# Fitting a nanobody to an HMA domain

A glycine sits at the end of a helix in our target, an HMA domain-containing protein from flowering plants (Mesangiospermae). With no side chain, it leaves the backbone there open to an approaching binder, in this case a 120-residue nanobody.

Target sequence: MKQKVVIRITLNNGKKNARSKAMQIAVGLQGVESVALQGEDNNQIVVVGDSIDSVNLTSLLRKKVGSAGLTSVSPVSTEGEKQKQETKPSESGIQ

Starting nanobody: EVQLVESGGGLVQAGGSLRLSCAASGFTISGRVMTWYRQAPGKEREWVAAIKSNGLTFYADSVKGRFTISRDNSKNTVYLQMNSLKPEDTAVYYCNVFEIFPNGSIEEYWGQGTQVTVSS

Folding the sequences together gives this model.
Amino acid sequence: MKQKVVIRITLNNGKKNARSKAMQIAVGLQGVESVALQGEDNNQIVVVGDSIDSVNLTSLLRKKVGSAGLTSVSPVSTEGEKQKQETKPSESGIQ
Amino acid sequence: EVQLVESGGGLVQAGGSLRLSCAASGFTISGRVMTWYRQAPGKEREWVAAIKSNGLTFYADSVKGRFTISRDNSKNTVYLQMNSLKPEDTAVYYCNVFEIFPNGSIEEYWGQGTQVTVSS
């Protein structure tokens, strides 16, 4: 199941390179397919992927980056998003 | 022993291009996440781009569409193609490899860095 996970990062006592470390951790986690920083001060990390362990991700961020709070975990609606304007009679990609 | 050696930095005019290389020894890159970072004077180190062992690529918003990370496993080398360079891209660029173990520990290694200077 593809998921979108949003985690808010709060700098811990001026911790240097917090956003960089957060990106590293998110990218390194199993199942992650995209990572972005969002929010007005780039204080939210948004992760999309398959079978993401959001608890482990939040825990790693708390250990390595600083205060981190899991804001949301939501399924990515692939049937809705895939079905937007493109009716694919067959996926003819190379397999 | 793990070694990462960056090359390809230099002075370039705004709008120009550079290709950075990171040659790895002491491990094979094919199983690892390879990452480029940069640090400009007076600023925090900034994550720039990463490529996973399965080929997925990740970019910071500030470089998306202009930079391309790639790997050549036969040469054990990672590249960063930088196009449409801007003065704000001026920094020392570092190559990094890391692994997150099941116990939560992170093992990582860094290259020495290569200077990129973009003049206006």

Residues are numbered sequentially along each chain, without an antibody numbering scheme. All structures and binding effects here were computed, and none was tested experimentally.

In the starting model, the nanobody's framework met the target from Lys16 to Gln24. Its CDR2 loop lay against target residues Val27 to Val35, while CDR3 covered that glycine, Gly28, and reached Leu60 and Lys64. A script chose the edits, applying each trial to the best design so far.

## 1. Positions 58, 98 and 108

The complex bearing phenylalanine 58 to tryptophan, phenylalanine 98 to tyrosine and glutamate 108 to glutamine was predicted to be far looser than the starting one. In CDR2, Phe58 had covered the target's Val27 and Val32 through Val35. In CDR3, Phe98 had rested on target Gln24 and Gly28, and Glu108 had formed a salt bridge with target Lys21. The variant had no reliable pose, leaving the cause unclear.

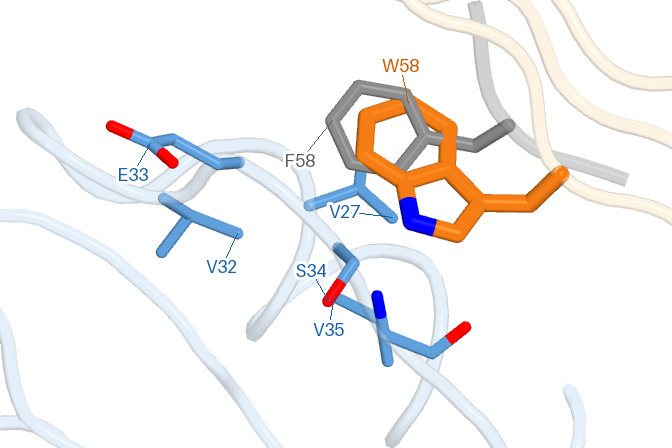
Phenylalanine 58 to tryptophan beside target Val27 and Val32 to Val35, with the old side chain gray, the new one orange and target residues blue. Only one of the repeated predictions is pictured each time, with dashes for its possible hydrogen bonds; the description keeps to bonds found in a majority of the models.

## 2. Positions 58, 98 and 106

Substituting phenylalanine 58 to asparagine, phenylalanine 98 to leucine and CDR3's isoleucine 106 to leucine reduced predicted affinity. Asn58 hydrogen-bonded to the target backbone at Glu33 and Val35 but covered less surface. Leu98 lost the target's Gly28, and Leu106 lost its Ile25. The new bonds apparently could not offset the thinner packing.

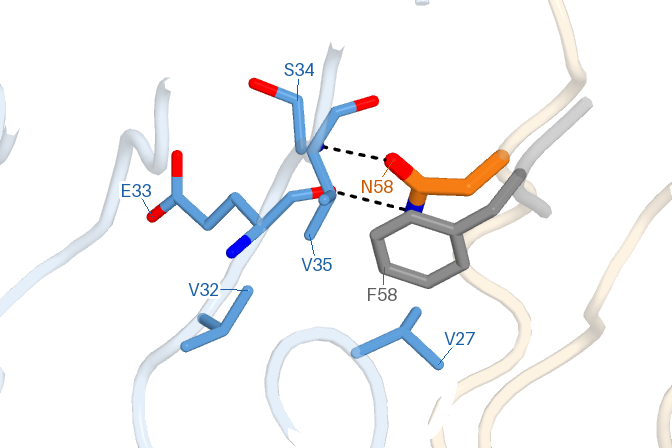
Phenylalanine 58 to asparagine beside target Val27 and Val32 to Val35.

## 3. Positions 52, 58 and 98

With lysine 52 to valine, phenylalanine 58 to histidine and phenylalanine 98 to threonine, modeled binding weakened sharply. No dependable pose emerged. CDR2's Lys52 had hydrogen-bonded to the target backbone at Val27, Leu29 and Val32, which a valine side chain cannot do, though any of these edits could have contributed.

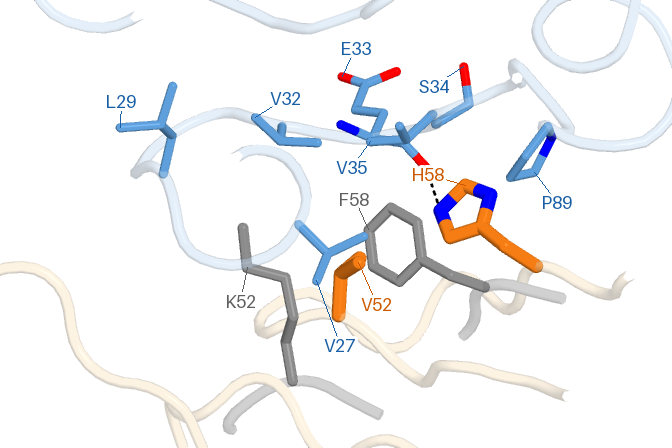
Lysine 52 to valine and phenylalanine 58 to histidine near target Val27, Leu29 and Val32 to Val35.

## 4. Positions 34, 56 and 105

The complex bearing methionine 34 to alanine, leucine 56 to isoleucine and serine 105 to valine was predicted to be far tighter. In CDR2, Ile56 lay against target Glu33 just as leucine had. Position 34 in CDR1 had no stable target contact either way, and Val105 in CDR3 gave up serine's faint touch on target Lys64. These contacts do not explain the gain. All three edits were carried forward.

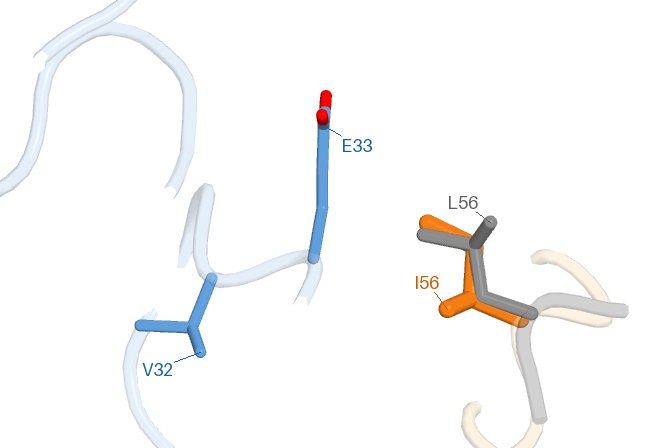
Leucine 56 to isoleucine beside target Val32 and Glu33.

## 5. Positions 52, 100 and 108

Substituting lysine 52 to tyrosine, isoleucine 100 to tyrosine and glutamate 108 to tryptophan greatly reduced predicted affinity. CDR3's Ile100 had nestled against target Ile25 and Gly28, while Glu108 had bonded to target Lys21 and Gln24. The variant could not be placed confidently, perhaps because bulky rings replaced both charges and a compact hydrophobic group.

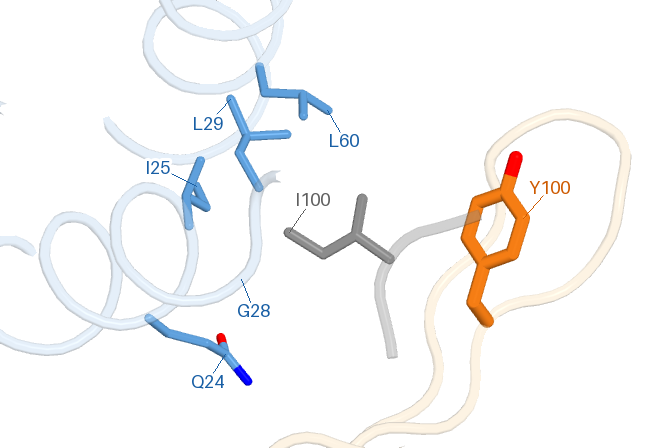
Isoleucine 100 to tyrosine, laid onto the earlier design's pose, near target Gln24, Ile25, Gly28, Leu29 and Leu60.

## 6. Positions 58, 98 and 104

With phenylalanine 58 to tryptophan, phenylalanine 98 to asparagine and glycine 104 to proline, computed binding weakened greatly. The pose was again uncertain. Both phenylalanines had packed against the target, whereas CDR3's Gly104 had only grazed its Leu60 and Lys64. Altered packing or a stiffer loop could be responsible.

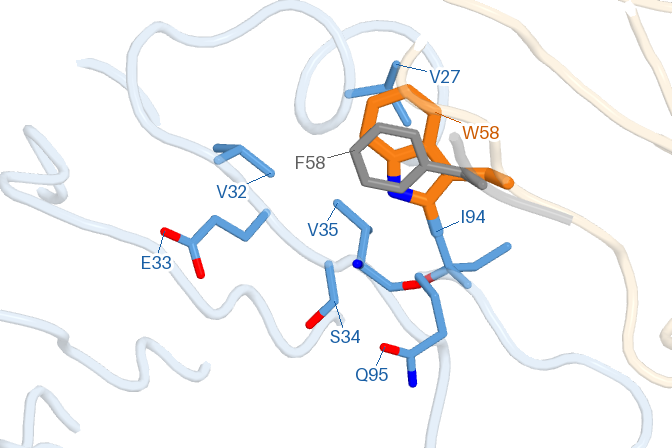
Phenylalanine 58 to tryptophan near target Val27 and Val32 to Val35.

## 7. Positions 98, 106 and 108

The complex bearing phenylalanine 98 to proline, isoleucine 106 to leucine and glutamate 108 to threonine was predicted to be much looser. It had no trustworthy pose. The edits removed the ring over target Gly28, reshaped the side chain against target Lys64 and erased the charge facing target Lys21, plausibly undermining CDR3's grip.

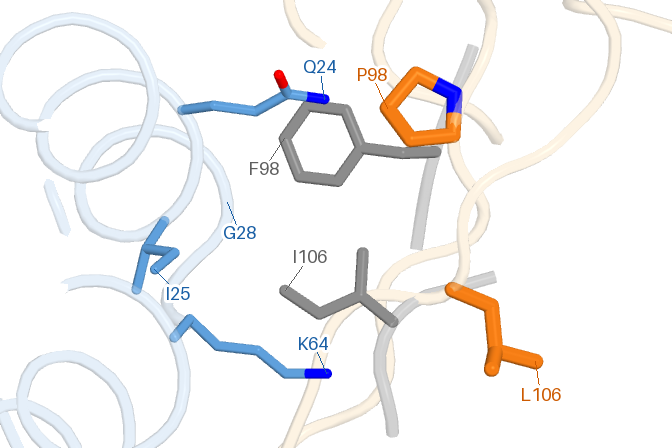
Phenylalanine 98 to proline and isoleucine 106 to leucine near target Gln24, Ile25, Gly28 and Lys64.

## 8. Position 59

The tyrosine 59 to histidine substitution was roughly neutral for predicted affinity. Neither side chain at this CDR2 position engaged the target consistently. In the framework, Glu44 gained contact with target Asn17, and Arg45 lost a backbone hydrogen bond to target Ser20. The edit was not kept.

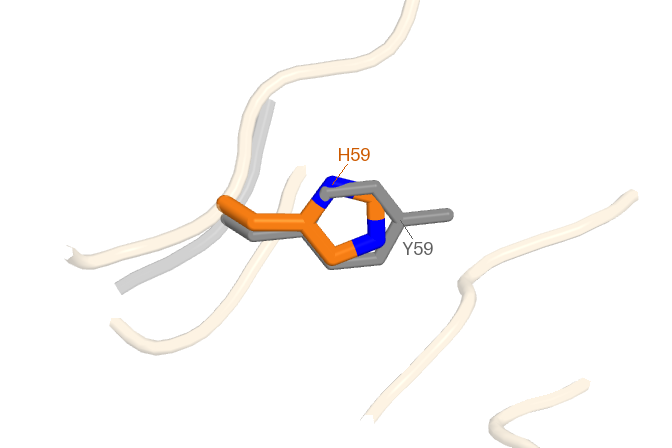
Tyrosine 59 to histidine, with no target residue close enough to draw.

## 9. Position 58

With phenylalanine 58 to tryptophan alone, predicted binding weakened sharply. Trp58 covered the same target residues, Val27 and Val32 through Val35. The binder's Arg45 lost its bond to target Ser20, but that had been tolerated in trial 8. The contacts offer no clear explanation, though the larger ring may fit less comfortably. This edit may also have hurt trials 1 and 6.

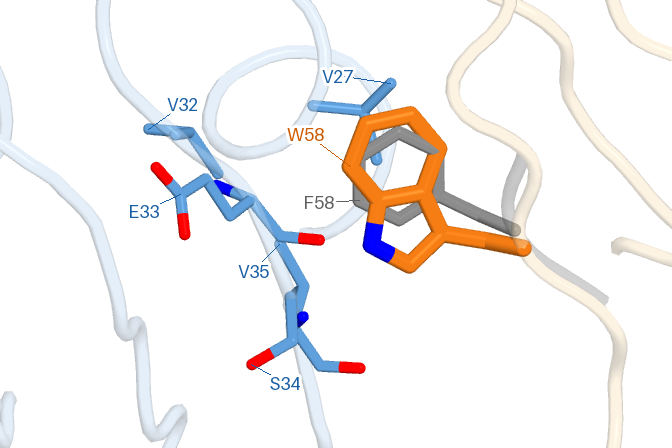
Phenylalanine 58 to tryptophan beside target Val27 and Val32 to Val35.

## 10. Positions 59, 96 and 106

The complex bearing tyrosine 59 to valine, asparagine 96 to leucine and isoleucine 106 to valine was predicted to be looser. Val59 stayed out of the interface, and CDR3's Leu96 pressed against target Gln24, which asparagine had only brushed. The shorter Val106, however, merely skimmed target Lys64, a possible source of the loss.

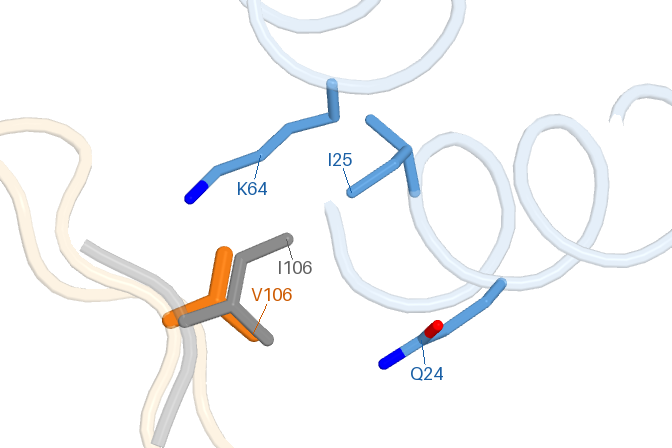
Isoleucine 106 to valine near target Gln24, Ile25 and Lys64.

## 11. Positions 52, 58 and 108

Substituting lysine 52 to aspartate, phenylalanine 58 to leucine and glutamate 108 to aspartate cut predicted affinity steeply. Asp108 preserved the bonds to target Lys21 and Gln24, making the other edits likelier causes. Leu58 no longer reached target Val27 or Val35, and Asp52 lost all of lysine's contacts. A short, negative side chain cannot donate hydrogen bonds to backbone carbonyls as lysine can.

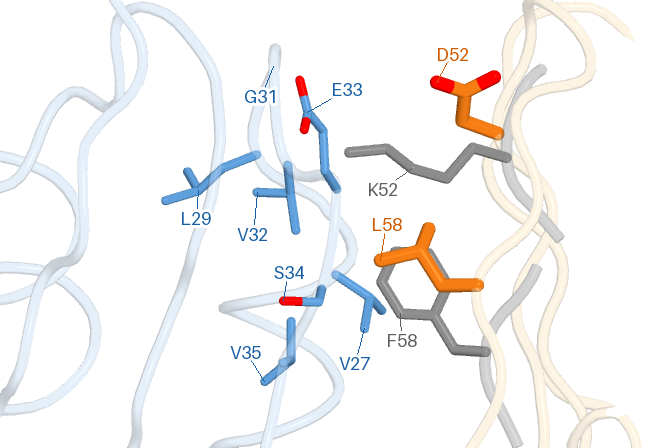
Lysine 52 to aspartate and phenylalanine 58 to leucine near target Val27, Leu29 and Gly31 to Val35.

## 12. Position 98

With phenylalanine 98 to tyrosine, predicted binding improved. The ring still lay on target Gln24 and Gly28, and now also hydrogen-bonded to the backbone of both. The added hydroxyl seems to exploit the exposed helix end without sacrificing packing. This edit, obscured by its companions in trial 1, was carried forward.

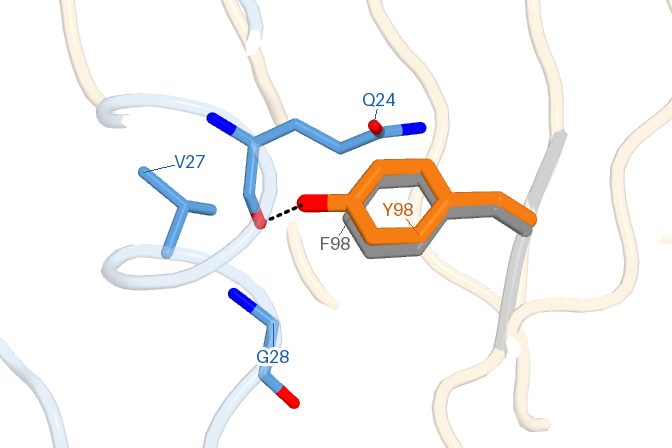
Phenylalanine 98 to tyrosine beside target Gln24, Val27 and Gly28.

## 13. Positions 56, 98 and 100

The complex bearing isoleucine 56 to asparagine, tyrosine 98 to leucine and isoleucine 100 to histidine was predicted to be far looser. None of the new side chains held a stable target contact, and the pose shifted. The binder's Lys52 lost its bonds to target Leu29 and Val32, and its Glu108 lost the salt bridge, suggesting that these anchors depend on the surrounding packing.

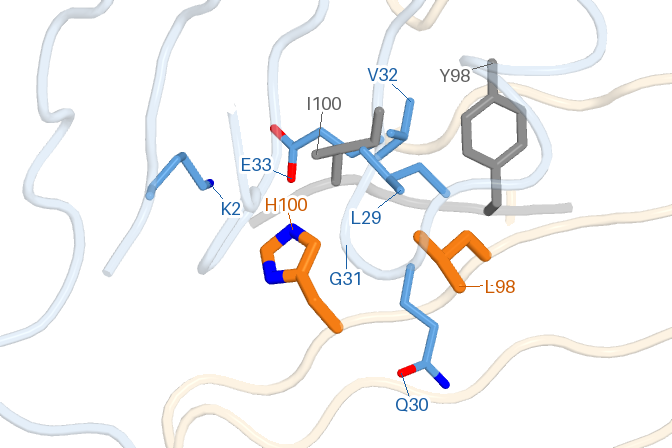
Tyrosine 98 to leucine and isoleucine 100 to histidine, with the old binder laid onto the new pose, near target Leu29 to Glu33.

## 14. Position 98

The tyrosine 98 to histidine substitution reduced predicted affinity. His98 kept the packing and backbone hydrogen bond at target Gln24 but lost both at Gly28. Histidine is probably too short to span that turn of helix.

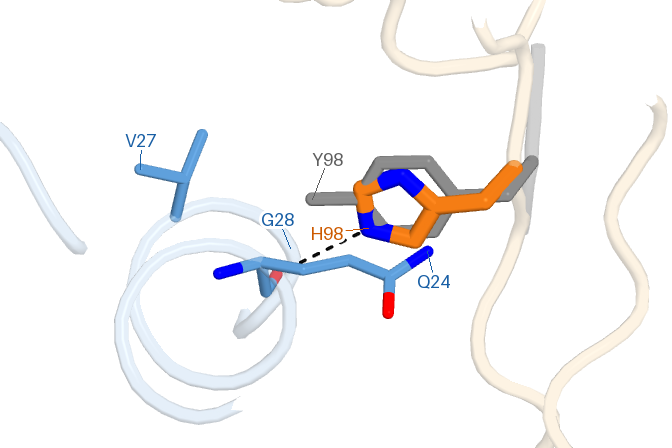
Tyrosine 98 to histidine beside target Gln24, Val27 and Gly28.

## 15. Positions 58, 98 and 104

With phenylalanine 58 to tyrosine, tyrosine 98 to aspartate and glycine 104 to glutamate, modeled binding weakened greatly. The pose moved. Tyr58 gained a hydrogen bond to the target's Val32 backbone but left its Ser34 and Val35. Asp98 only grazed target Gln24, and Glu104 formed no salt bridge with target Lys64. Lost aromatic packing is a plausible cause.

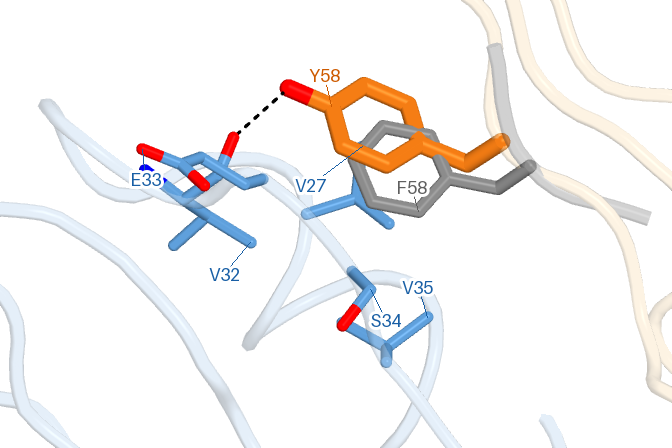
Phenylalanine 58 to tyrosine beside target Val27 and Val32 to Val35.

## 16. Positions 50, 52 and 96

The complex bearing alanine 50 to leucine, lysine 52 to leucine and asparagine 96 to leucine was predicted to be much looser. No convincing pose was found. CDR2's Ala50 had lightly touched target Val27, so leucine may have crowded that spot, while Leu52 could not replace lysine's hydrogen bonds.

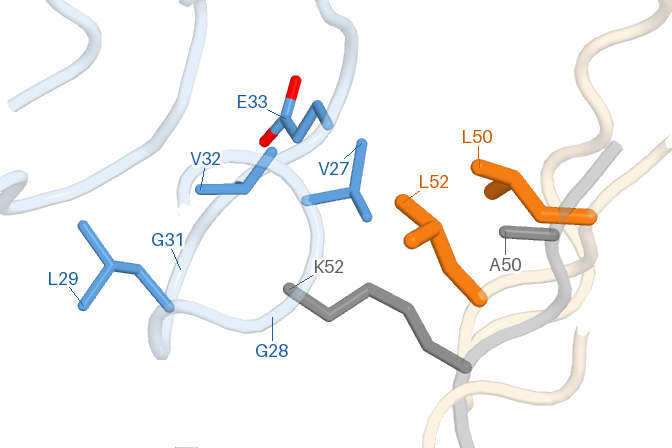
Alanine 50 to leucine and lysine 52 to leucine near target Val27 to Leu29 and Gly31 to Glu33.

## 17. Positions 32, 56 and 98

Substituting arginine 32 to lysine, isoleucine 56 to leucine and tyrosine 98 to phenylalanine reduced predicted affinity. CDR1's position 32 remained outside the interface, and Leu56 still met target Glu33. Phe98 kept its packing but lost the hydrogen bonds to target Gln24 and Gly28. That agrees with trial 12, although the other edits may have contributed.

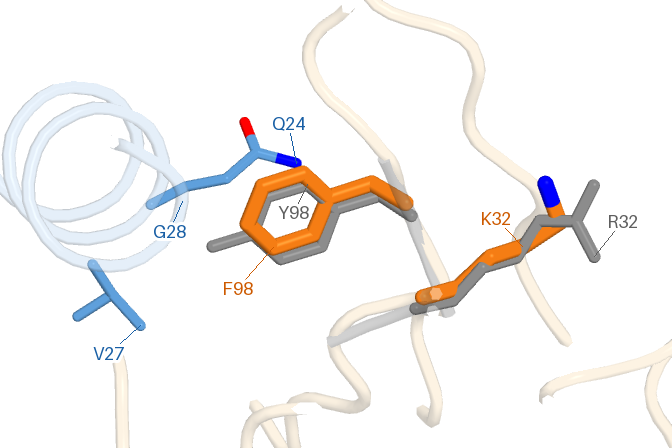
Tyrosine 98 to phenylalanine and arginine 32 to lysine, with target Gln24, Val27 and Gly28.

## What this target wants

The best design came from trial 12, combining methionine 34 to alanine, leucine 56 to isoleucine, serine 105 to valine and phenylalanine 98 to tyrosine. Its interface was modeled confidently, and it was predicted to bind far more tightly than the starting nanobody.

Final nanobody: EVQLVESGGGLVQAGGSLRLSCAASGFTISGRVATWYRQAPGKEREWVAAIKSNGITFYADSVKGRFTISRDNSKNTVYLQMNSLKPEDTAVYYCNVYEIFPNGVIEEYWGQGTQVTVSS

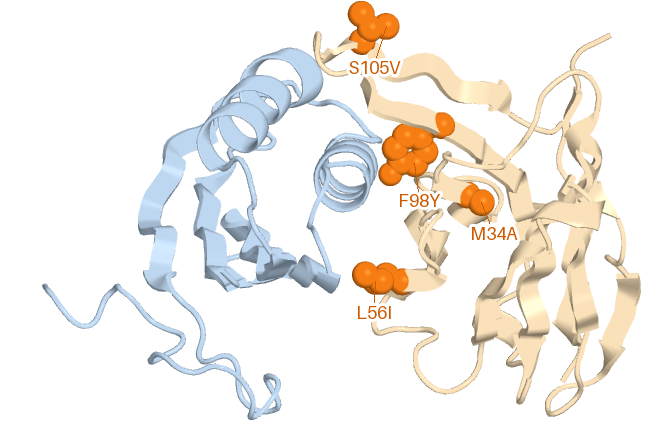
The final complex, with the target pale blue, the binder pale orange and side chains that differ from the start as orange spheres.

The predictions favor a binder that combines packing with hydrogen bonds to the target's exposed backbone. The clearest preferences were tyrosine over phenylalanine or histidine at binder position 98, spanning target Gln24 and Gly28, and phenylalanine over tryptophan at position 58, covering target Val27 and Val32 through Val35.

Grouped edits more tentatively favor a long, positive hydrogen-bond donor at 52, an acid at 108 facing target Lys21, and isoleucines at 56, 100 and 106. The binder's Ala34 and Val105 are worth keeping with Ile56, since their predicted benefit came as a set. Framework residues Tyr37, Glu44, Arg45 and Trp47 completed the modeled interface around target Asn17, Ser20 and Met23, but were never varied.

The predictions argue against enlarging the ring at 58, shortening the side chain at 98, removing the charges at 52 and 108, or giving up packing to gain a hydrogen bond.